Reading the interface of a DUF488 minibinder

Target, a DUF488 domain-containing protein from Jannaschia sp.: MLDANTAQNPALLTVGYEGTDLRRFLACLEQSGVKTLVDVRERAQSRKKGFSKTALAEALAGIGIRYVHLRDLGDPKPGRDAARAGDYETFRKVFTSHMDTDAAKSALSELDTLAKEDRTCILCFERCHTECHRAIVATYLKELSPYDVVHVEV

Starting binder, 90 residues: NNQAAEEFDEENFDPEFANSVFEYITFELEDLLEDVDPEDAEYLRRQFQRFKRRFERLKRAGELEEILRLIKRFLEFLDRQQREARRRQQ

Modelled complex:
């Protein structure tokens, strides 16, 4: 019997928490088989209950999911400002420039290591992955290793 | 990345969540202060300091419903200031 690693590439999941709540979010991660959640928000604070760093990490630990915050894969302020203004072209330029920094490269290498260890999902806010830097992170990760990227919607 | 569009979740409001939202406000204000001129920055800092003092007083008093009302008002204020700052930059 071939396993997933010998017949196909390992998966990398991505998810946003816009429009959901903590209960549904956790159920989705469990159903998806996620073992590690990597938070790629530069600012891991939220006005949605359960999604600030400490609260989220505690909730994930309660269902056996490891939480890791890789803030250096986060969208810097000029990128966040551009996205908030609906200027996605500027957002993508800013974020791809950020990915050339040593800090981002180091964080990307750490993400690659985590994703090879177990089933890993990366987290940011937006429901649609095309509005979020997480899709760009996934693209960069695929250049390091041949992942099958799965964009999850809760 | 676009945390400003996120609706404030009032359900099951408790002291831990109140602290989380206070941290959210602090970081959002830091971003906003970079976008405005010195006079507006001074005004925003004064508004935040008044908000912070009231928040801390109400926390010590255990007045959770008052904290919720205070946070809602300040989030509305902050959201308006962020929209105005973005409009001026366009």
């Amino acid at each position: 019997m071939l396993d997933a690693n010998t017949a196909q590439n390992p998966a990398l999941l991505t998810v946003g928490y816009e429009g959901t709540d903590l209960r549904r979010f956790l159920a989705c991660l469990e159903q998806s088989g996620v073992k590690t959640l990597v938070d790629v928000r530069e600012r891991a604070q939220s006005r949605k209950k359960g999604f600030s760093k400490t609260a989220l990490a505690e909730a994930l630990a309660g269902i056996g999911i490891r939480y890791v915050h890789l803030r250096d894969l986060g969208d810097p302020k000029p990128g966040r400002d551009a996205a908030r203004a609906g200027d996605y072209e500027t957002f993508r330029k800013v974020f791809t420039s950020h990915m050339d920094t040593d800090a981002a490269k180091s964080a990307l290498s750490e993400l690659d290591t985590l994703a090879k260890e177990d089933r890993t999902c990366i987290l940011c806010f937006e429901r649609c992955h095309t509005e979020c830097h997480r899709a760009i992170v996934a693209t960069y990760l695929k250049e390091l290793s041949p992942y099958d990227v799965v964009h999850v919607e809760v | 990345n676009n945390q400003a569009a996120e609706e404030f979740d009032e359900e099951n409001f408790d002291p831990e969540f109140a602290n989380s939202v206070f941290e959210y406000i602090t970081f959002e204000l830091e971003d906003l202060l970079e976008d405005v001129d010195p006079e507006d920055a001074e005004y925003l800092r004064r508004q935040f300091q008044r908000f912070k003092r009231r928040f801390e007083r109400l926390k010590r008093a255990g007045e959770l419903e008052e904290i919720l009302r205070l946070i809602k008002r300040f989030l509305e204020f902050l959201d308006r200031q962020q929209r105005e700052a973005r409009r001026r930059q366009q």

The site centers on the target's positively charged loop from Arg43 to Ser52, with target Lys77, Arg80 and Arg84 on a helix nearby. The binder meets it mainly through its N-terminal loop and first helix. Nothing here has been made or tested; all structures and outcomes are computed. Each variant is built on, and compared with, the current lead. Residues are the binder's unless marked as the target's.

Q: Ser20 grazes target Ser46 and Ser52, while Asp37 has no steady partner. What do S20D and D37P do?

A: The pair is predicted to be advantageous and becomes the current lead. Asp20 packs against target Ser52. Its charge may suit the basic surroundings, or Pro37, still out of contact, may stiffen its loop.

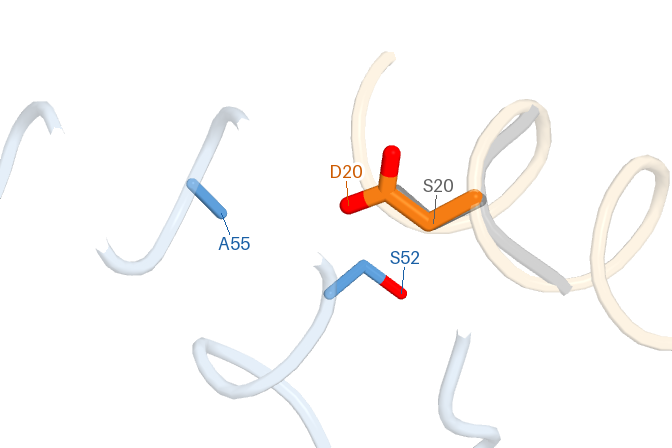
S20D near target Ser52 and Ala55, with the old side chain gray, the new orange and target residues blue. Each close-up shows one of several predicted models, with close polar atoms joined by dashes; a bond that most other predictions lack is treated as absent in the text.

Q: Asn12 contacts target Lys49. Asp35 pairs with target Lys77 but lies near target Asp81, and Arg86 is near target Arg84. How do N12G, D35N and R86L fare?

A: This variant comes out ahead in the prediction and is carried forward. Gly12 keeps the backbone hydrogen bond, Asn35 hydrogen-bonds to target Lys77 and Asp81, and Leu86 rests on target Ala85. Removing like-charge repulsion plausibly outweighs Asp9's lost contacts.

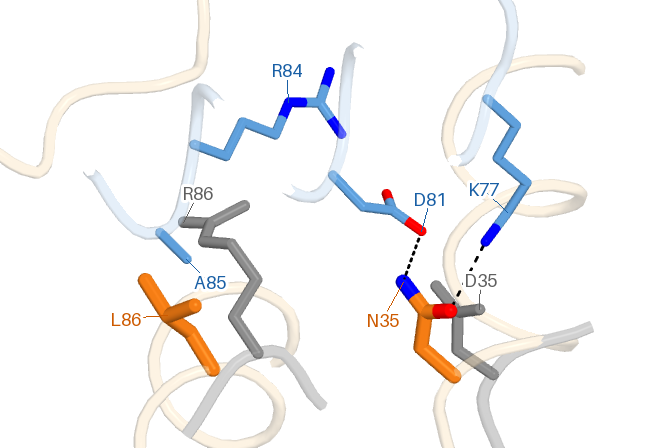
D35N and R86L with target Lys77, Asp81, Arg84 and Ala85.

Q: Glu6 hydrogen-bonds to target Tyr17, Ser46 and Arg47, Gly12 bonds to target Lys49, and Glu23 brushes target Gln45. What about E6Y, G12W and E23L?

A: Weaker binding is predicted. Trp12 and Leu23 add packing, but Tyr6 merely leans on target Arg47. The lost glutamate hydrogen bonds are a likely cost.

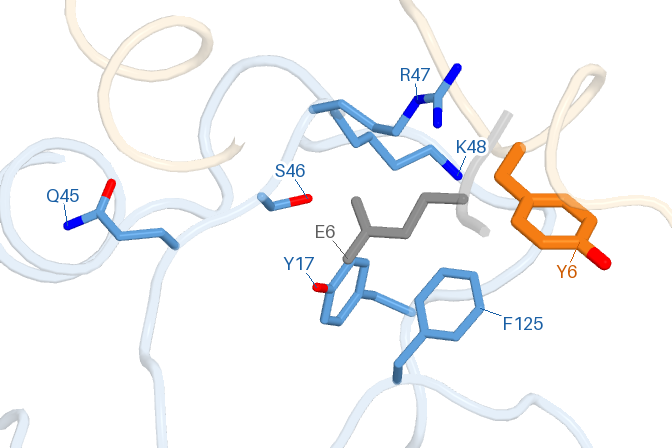
E6Y with target Tyr17, Ser46, Arg47 and Phe125.

Q: With Glu23 skimming target Gln45 and Leu86 on target Ala85, what follows from E23S and L86F?

A: They are predicted to be tolerated, without displacing the current lead. Ser23 stays peripheral and Phe86 packs on target Arg84, apparently trading one contact for a comparable one.

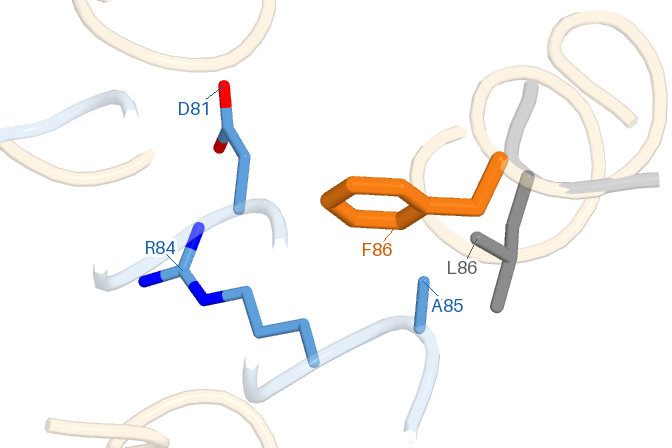
L86F near target Asp81, Arg84 and Ala85.

Q: Asp14 forms a salt bridge with target Lys49, and Glu34 packs on target Lys77. What happens with D14R and E34A?

A: The variant underperforms badly in silico. Arg14 finds no steady partner and Ala34 hardly reaches its lysine. Both substitutions remove negative charge facing a basic surface, so either could be responsible.

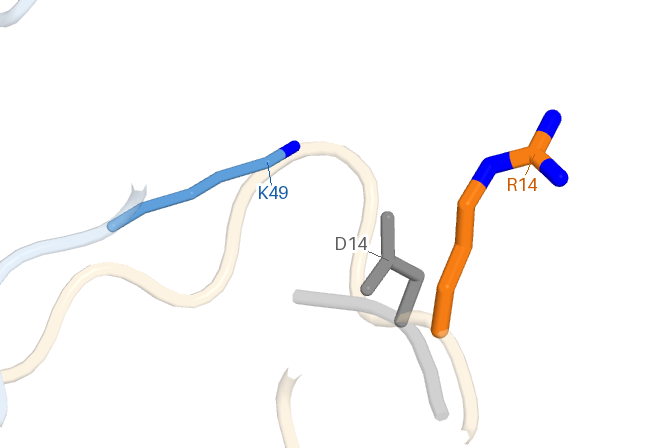
D14R beside target Lys49.

Q: Asn1 has no lasting contact in the current lead, and Glu7 only grazes target Arg47. What do N1P and E7P bring?

A: The variant is expected to be a stronger binder and becomes the current lead. Neither proline touches much, but Gln3 gains hydrogen bonds to target Ser46 and the target Arg47 backbone. Proline restricts backbone motion, which may help position the loop.

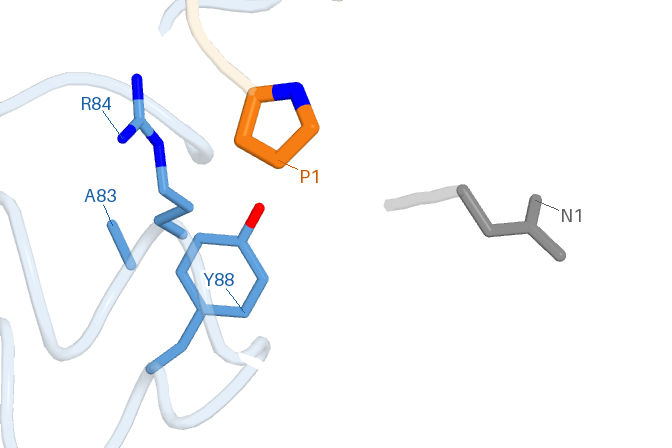
N1P near target Ala83, Arg84 and Tyr88, with the old binder overlaid on the new pose.

Q: Tyr24 lies against target Gln45, Ser46 and Arg47, while Asp40 is out of contact. How do Y24K and D40E perform?

A: They are predicted to be severely damaging, and no reliable binding arrangement emerges. Lysine replaces a broad ring with a flexible positive chain beside an arginine, making it the likelier cause.

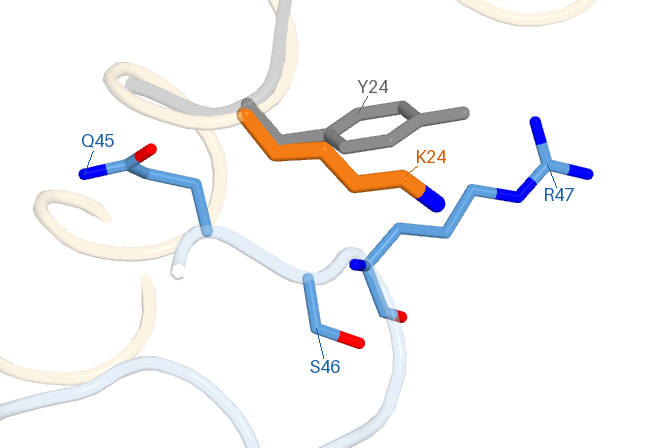
Y24K with target Gln45, Ser46 and Arg47, overlaid on the earlier pose.

Q: Asn2 hydrogen-bonds to target Arg84. What if N2I accompanies Y24K, at the tyrosine covering the target loop?

A: This variant falls far behind in the prediction. Its placement is too uncertain to read contacts from, and the shared Y24K is the natural suspect.

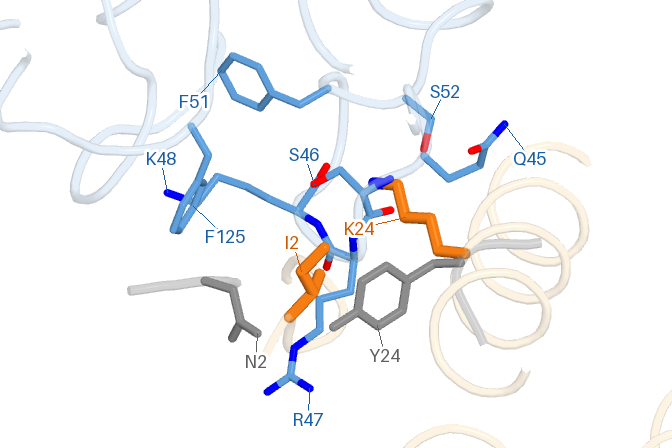
Y24K and N2I with target Gln45, Ser46, Arg47 and Phe125, overlaid on the earlier pose.

Q: Gln3 hydrogen-bonds to target Ser46 and the backbone of target Gln45 and Arg47, and packs on target Phe125. What does Q3R do alongside Y24K?

A: Much weaker binding is expected, again without a dependable pose. Both substitutions bring positive charge toward a basic loop, though their effects cannot be separated.

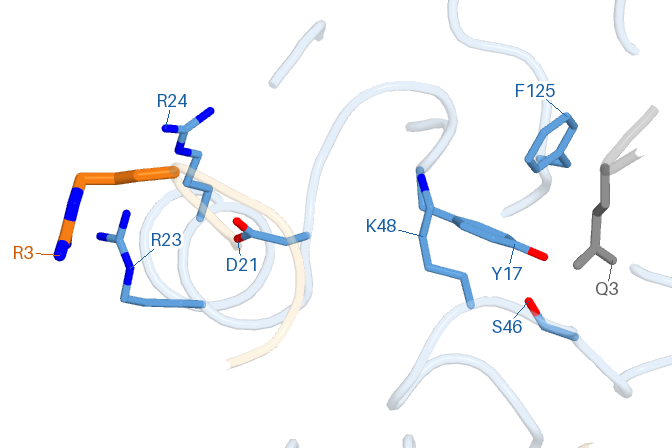
Q3R near target Tyr17, Ser46, Lys48 and Phe125, overlaid on the earlier pose.

Q: Ala5 has no steady partner, and Gln82 brushes target Arg84. What results when A5P and Q82M join Y24K?

A: The variant underperforms by a wide margin in silico. The binder shifts, Lys24 packs only on target Gln45, and Gln3 loses target Ser46. Pro5 and Met82 make no lasting contact. Losing the ring may loosen the neighboring interface.

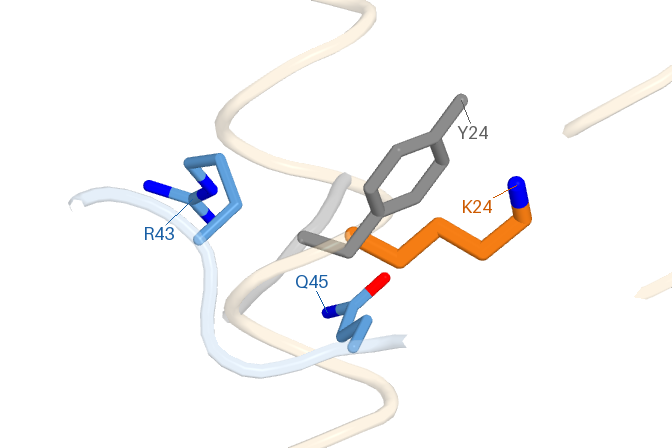
Y24K near target Arg43 and Gln45, with the old binder overlaid on the new pose.

Q: At the same tyrosine and the lightly touching Gln82, how do Y24Q and Q82I compare?

A: They are predicted to be strongly damaging. Gln24 packs on target Arg43 and Gln45 but leaves target Ser46 and Arg47, Gln3 loses hydrogen bonds, and Ile82 sits free. Since glutamine is neutral, the missing ring offers a better common explanation than charge alone.

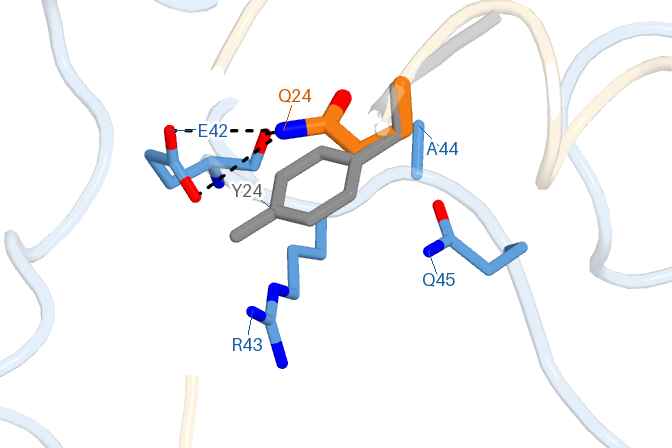
Y24Q near target Arg43 and Gln45, with the old binder overlaid on the new pose.

Q: Gln3 bonds to the target loop, Asn35 bonds to target Lys77, and Gln82 skims target Arg84. What of Q3H, N35D and Q82I?

A: The variant is predicted to bind far more weakly. His3 packs on target Phe125 and Glu126 without glutamine's hydrogen bonds. Asp35 regains its salt bridge but also its proximity to target Asp81, and Ile82 stays out of contact. Lost bonds and renewed repulsion may both contribute.

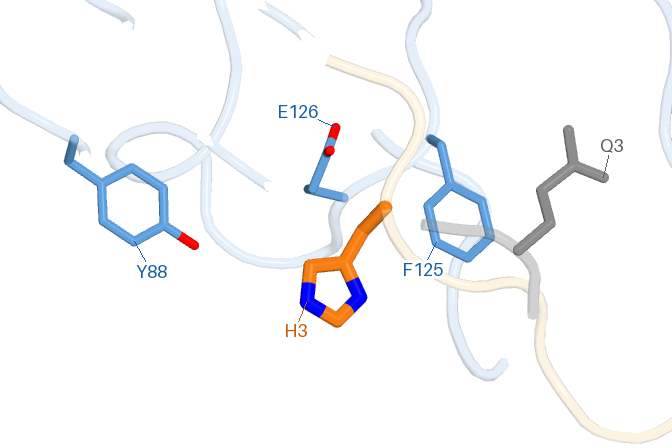
Q3H near target Tyr88, Phe125 and Glu126, with the old binder overlaid on the new pose.

Q: Phe8 and Glu11 lightly touch target Arg47 and Lys49, respectively, and Asp20 packs on target Ser52. What do F8I, E11N and D20H do?

A: They come out far behind in the prediction. Their own contacts scarcely change and do not explain this. Gln3 loses hydrogen bonds, however, and reduced negative charge may matter.

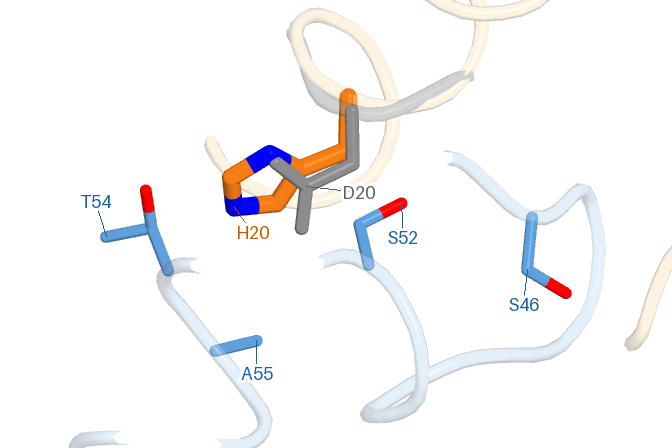
D20H with target Ser46, Ser52, Thr54 and Ala55.

Q: Gln3 holds the target loop while Phe8 grazes target Arg47. What is the effect of Q3D and F8Y?

A: A much weaker binder is expected, with no trustworthy pose. Aspartate is shorter than glutamine and cannot donate side-chain hydrogen bonds to backbone carbonyls, which may outweigh its attractive charge. Tyr8 could also contribute.

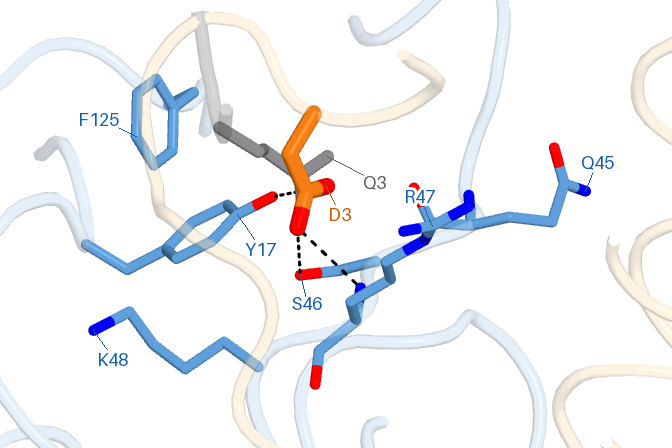
Q3D with target Gln45, Ser46, Arg47 and Phe125.

Q: Asn2 bonds to target Arg84, and Gln81 has no regular partner. How do N2I and Q81H fare?

A: The prediction is about level, so the current lead stays. Ile2 packs on target Arg84, seemingly compensating for the hydrogen bond, and His81 remains uninvolved. This points further to Y24K in the earlier pairing with N2I.

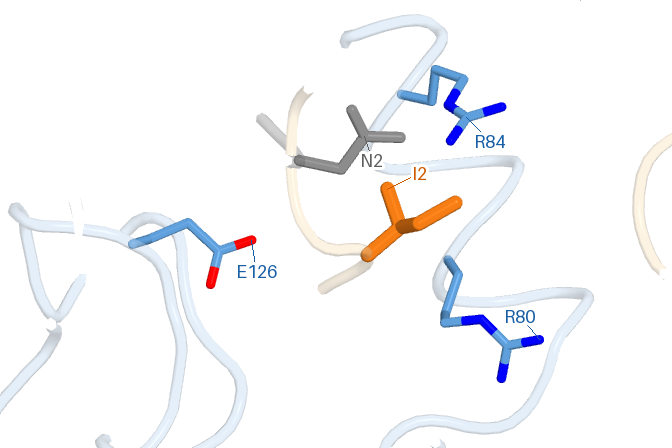
N2I near target Arg80, Arg84 and Glu126, with the old binder overlaid on the new pose.

Q: Asn2 bonds to target Arg84, Phe17 packs along target Arg47, Lys48 and Lys49, and Leu68 is out of contact. What about N2P, F17H and L68R?

A: The variant underperforms in silico. Pro2 rests on target Ala85, and His17 hydrogen-bonds to the target backbone but stops packing on target Arg47. Gln3 also loses contacts. Reduced packing may be the cost, or Arg68, with no target partner, may disturb the binder's fold.

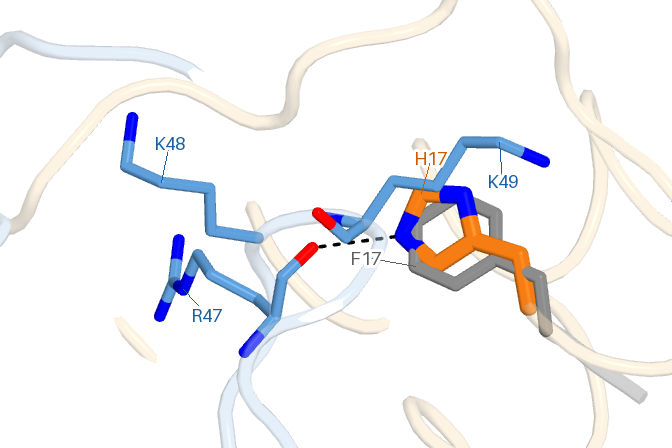
F17H with target Arg47, Lys48 and Lys49.

Q: Phe8 brushes target Arg47, Val21 packs against it, and Glu28 forms a salt bridge with target Arg84. What comes of F8H, V21L and E28F?

A: The combination is predicted to be highly damaging, leaving the binder's placement uncertain. Phe28 cannot form the salt bridge and the larger Leu21 may crowd target Arg47, but no substitution is isolated.

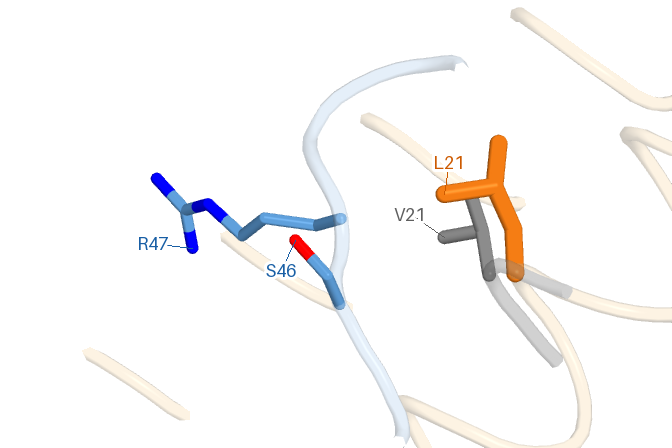
V21L with target Ser46 and Arg47, overlaid on the earlier pose.

The best design carries S20D, D37P, N12G, D35N, R86L, N1P and E7P. It has a confidently modelled interface and is predicted to bind far more tightly than the start.

Final binder: PNQAAEPFDEEGFDPEFANDVFEYITFELEDLLENVPPEDAEYLRRQFQRFKRRFERLKRAGELEEILRLIKRFLEFLDRQQREALRRQQ

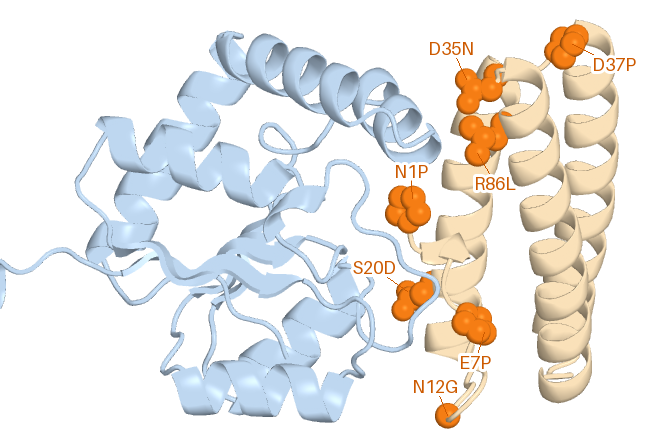
The final complex, target pale blue and binder pale orange, with side chains that differ from the start as orange spheres.

The predictions favor a binder that packs around the target's basic loop: aromatic Tyr24 and Phe17, with compact Val21 against target Arg47. They also favor Gln3 and Glu6 for hydrogen bonding, in an N-terminal loop with prolines at positions 1 and 7. Acids complement the target's charges: Asp14 meets target Lys49, Glu28 target Arg84, Asp31 target Arg43 and Arg80, Glu34 target Lys77, and Asp79 target Arg47, although Asp31 and Asp79 are never varied.

Where the target presents a like charge, the predictions lean toward neutral residues, such as Asn35 and Leu86. Positions 2, 23, 81 and 86 allow some variation. They disfavor replacing Tyr24 with a flexible polar side chain, disrupting Gln3's hydrogen bonds, and stripping acids that face the basic surface. Because substitutions always come in groups, these preferences are inferences, best supported at positions 24 and 3.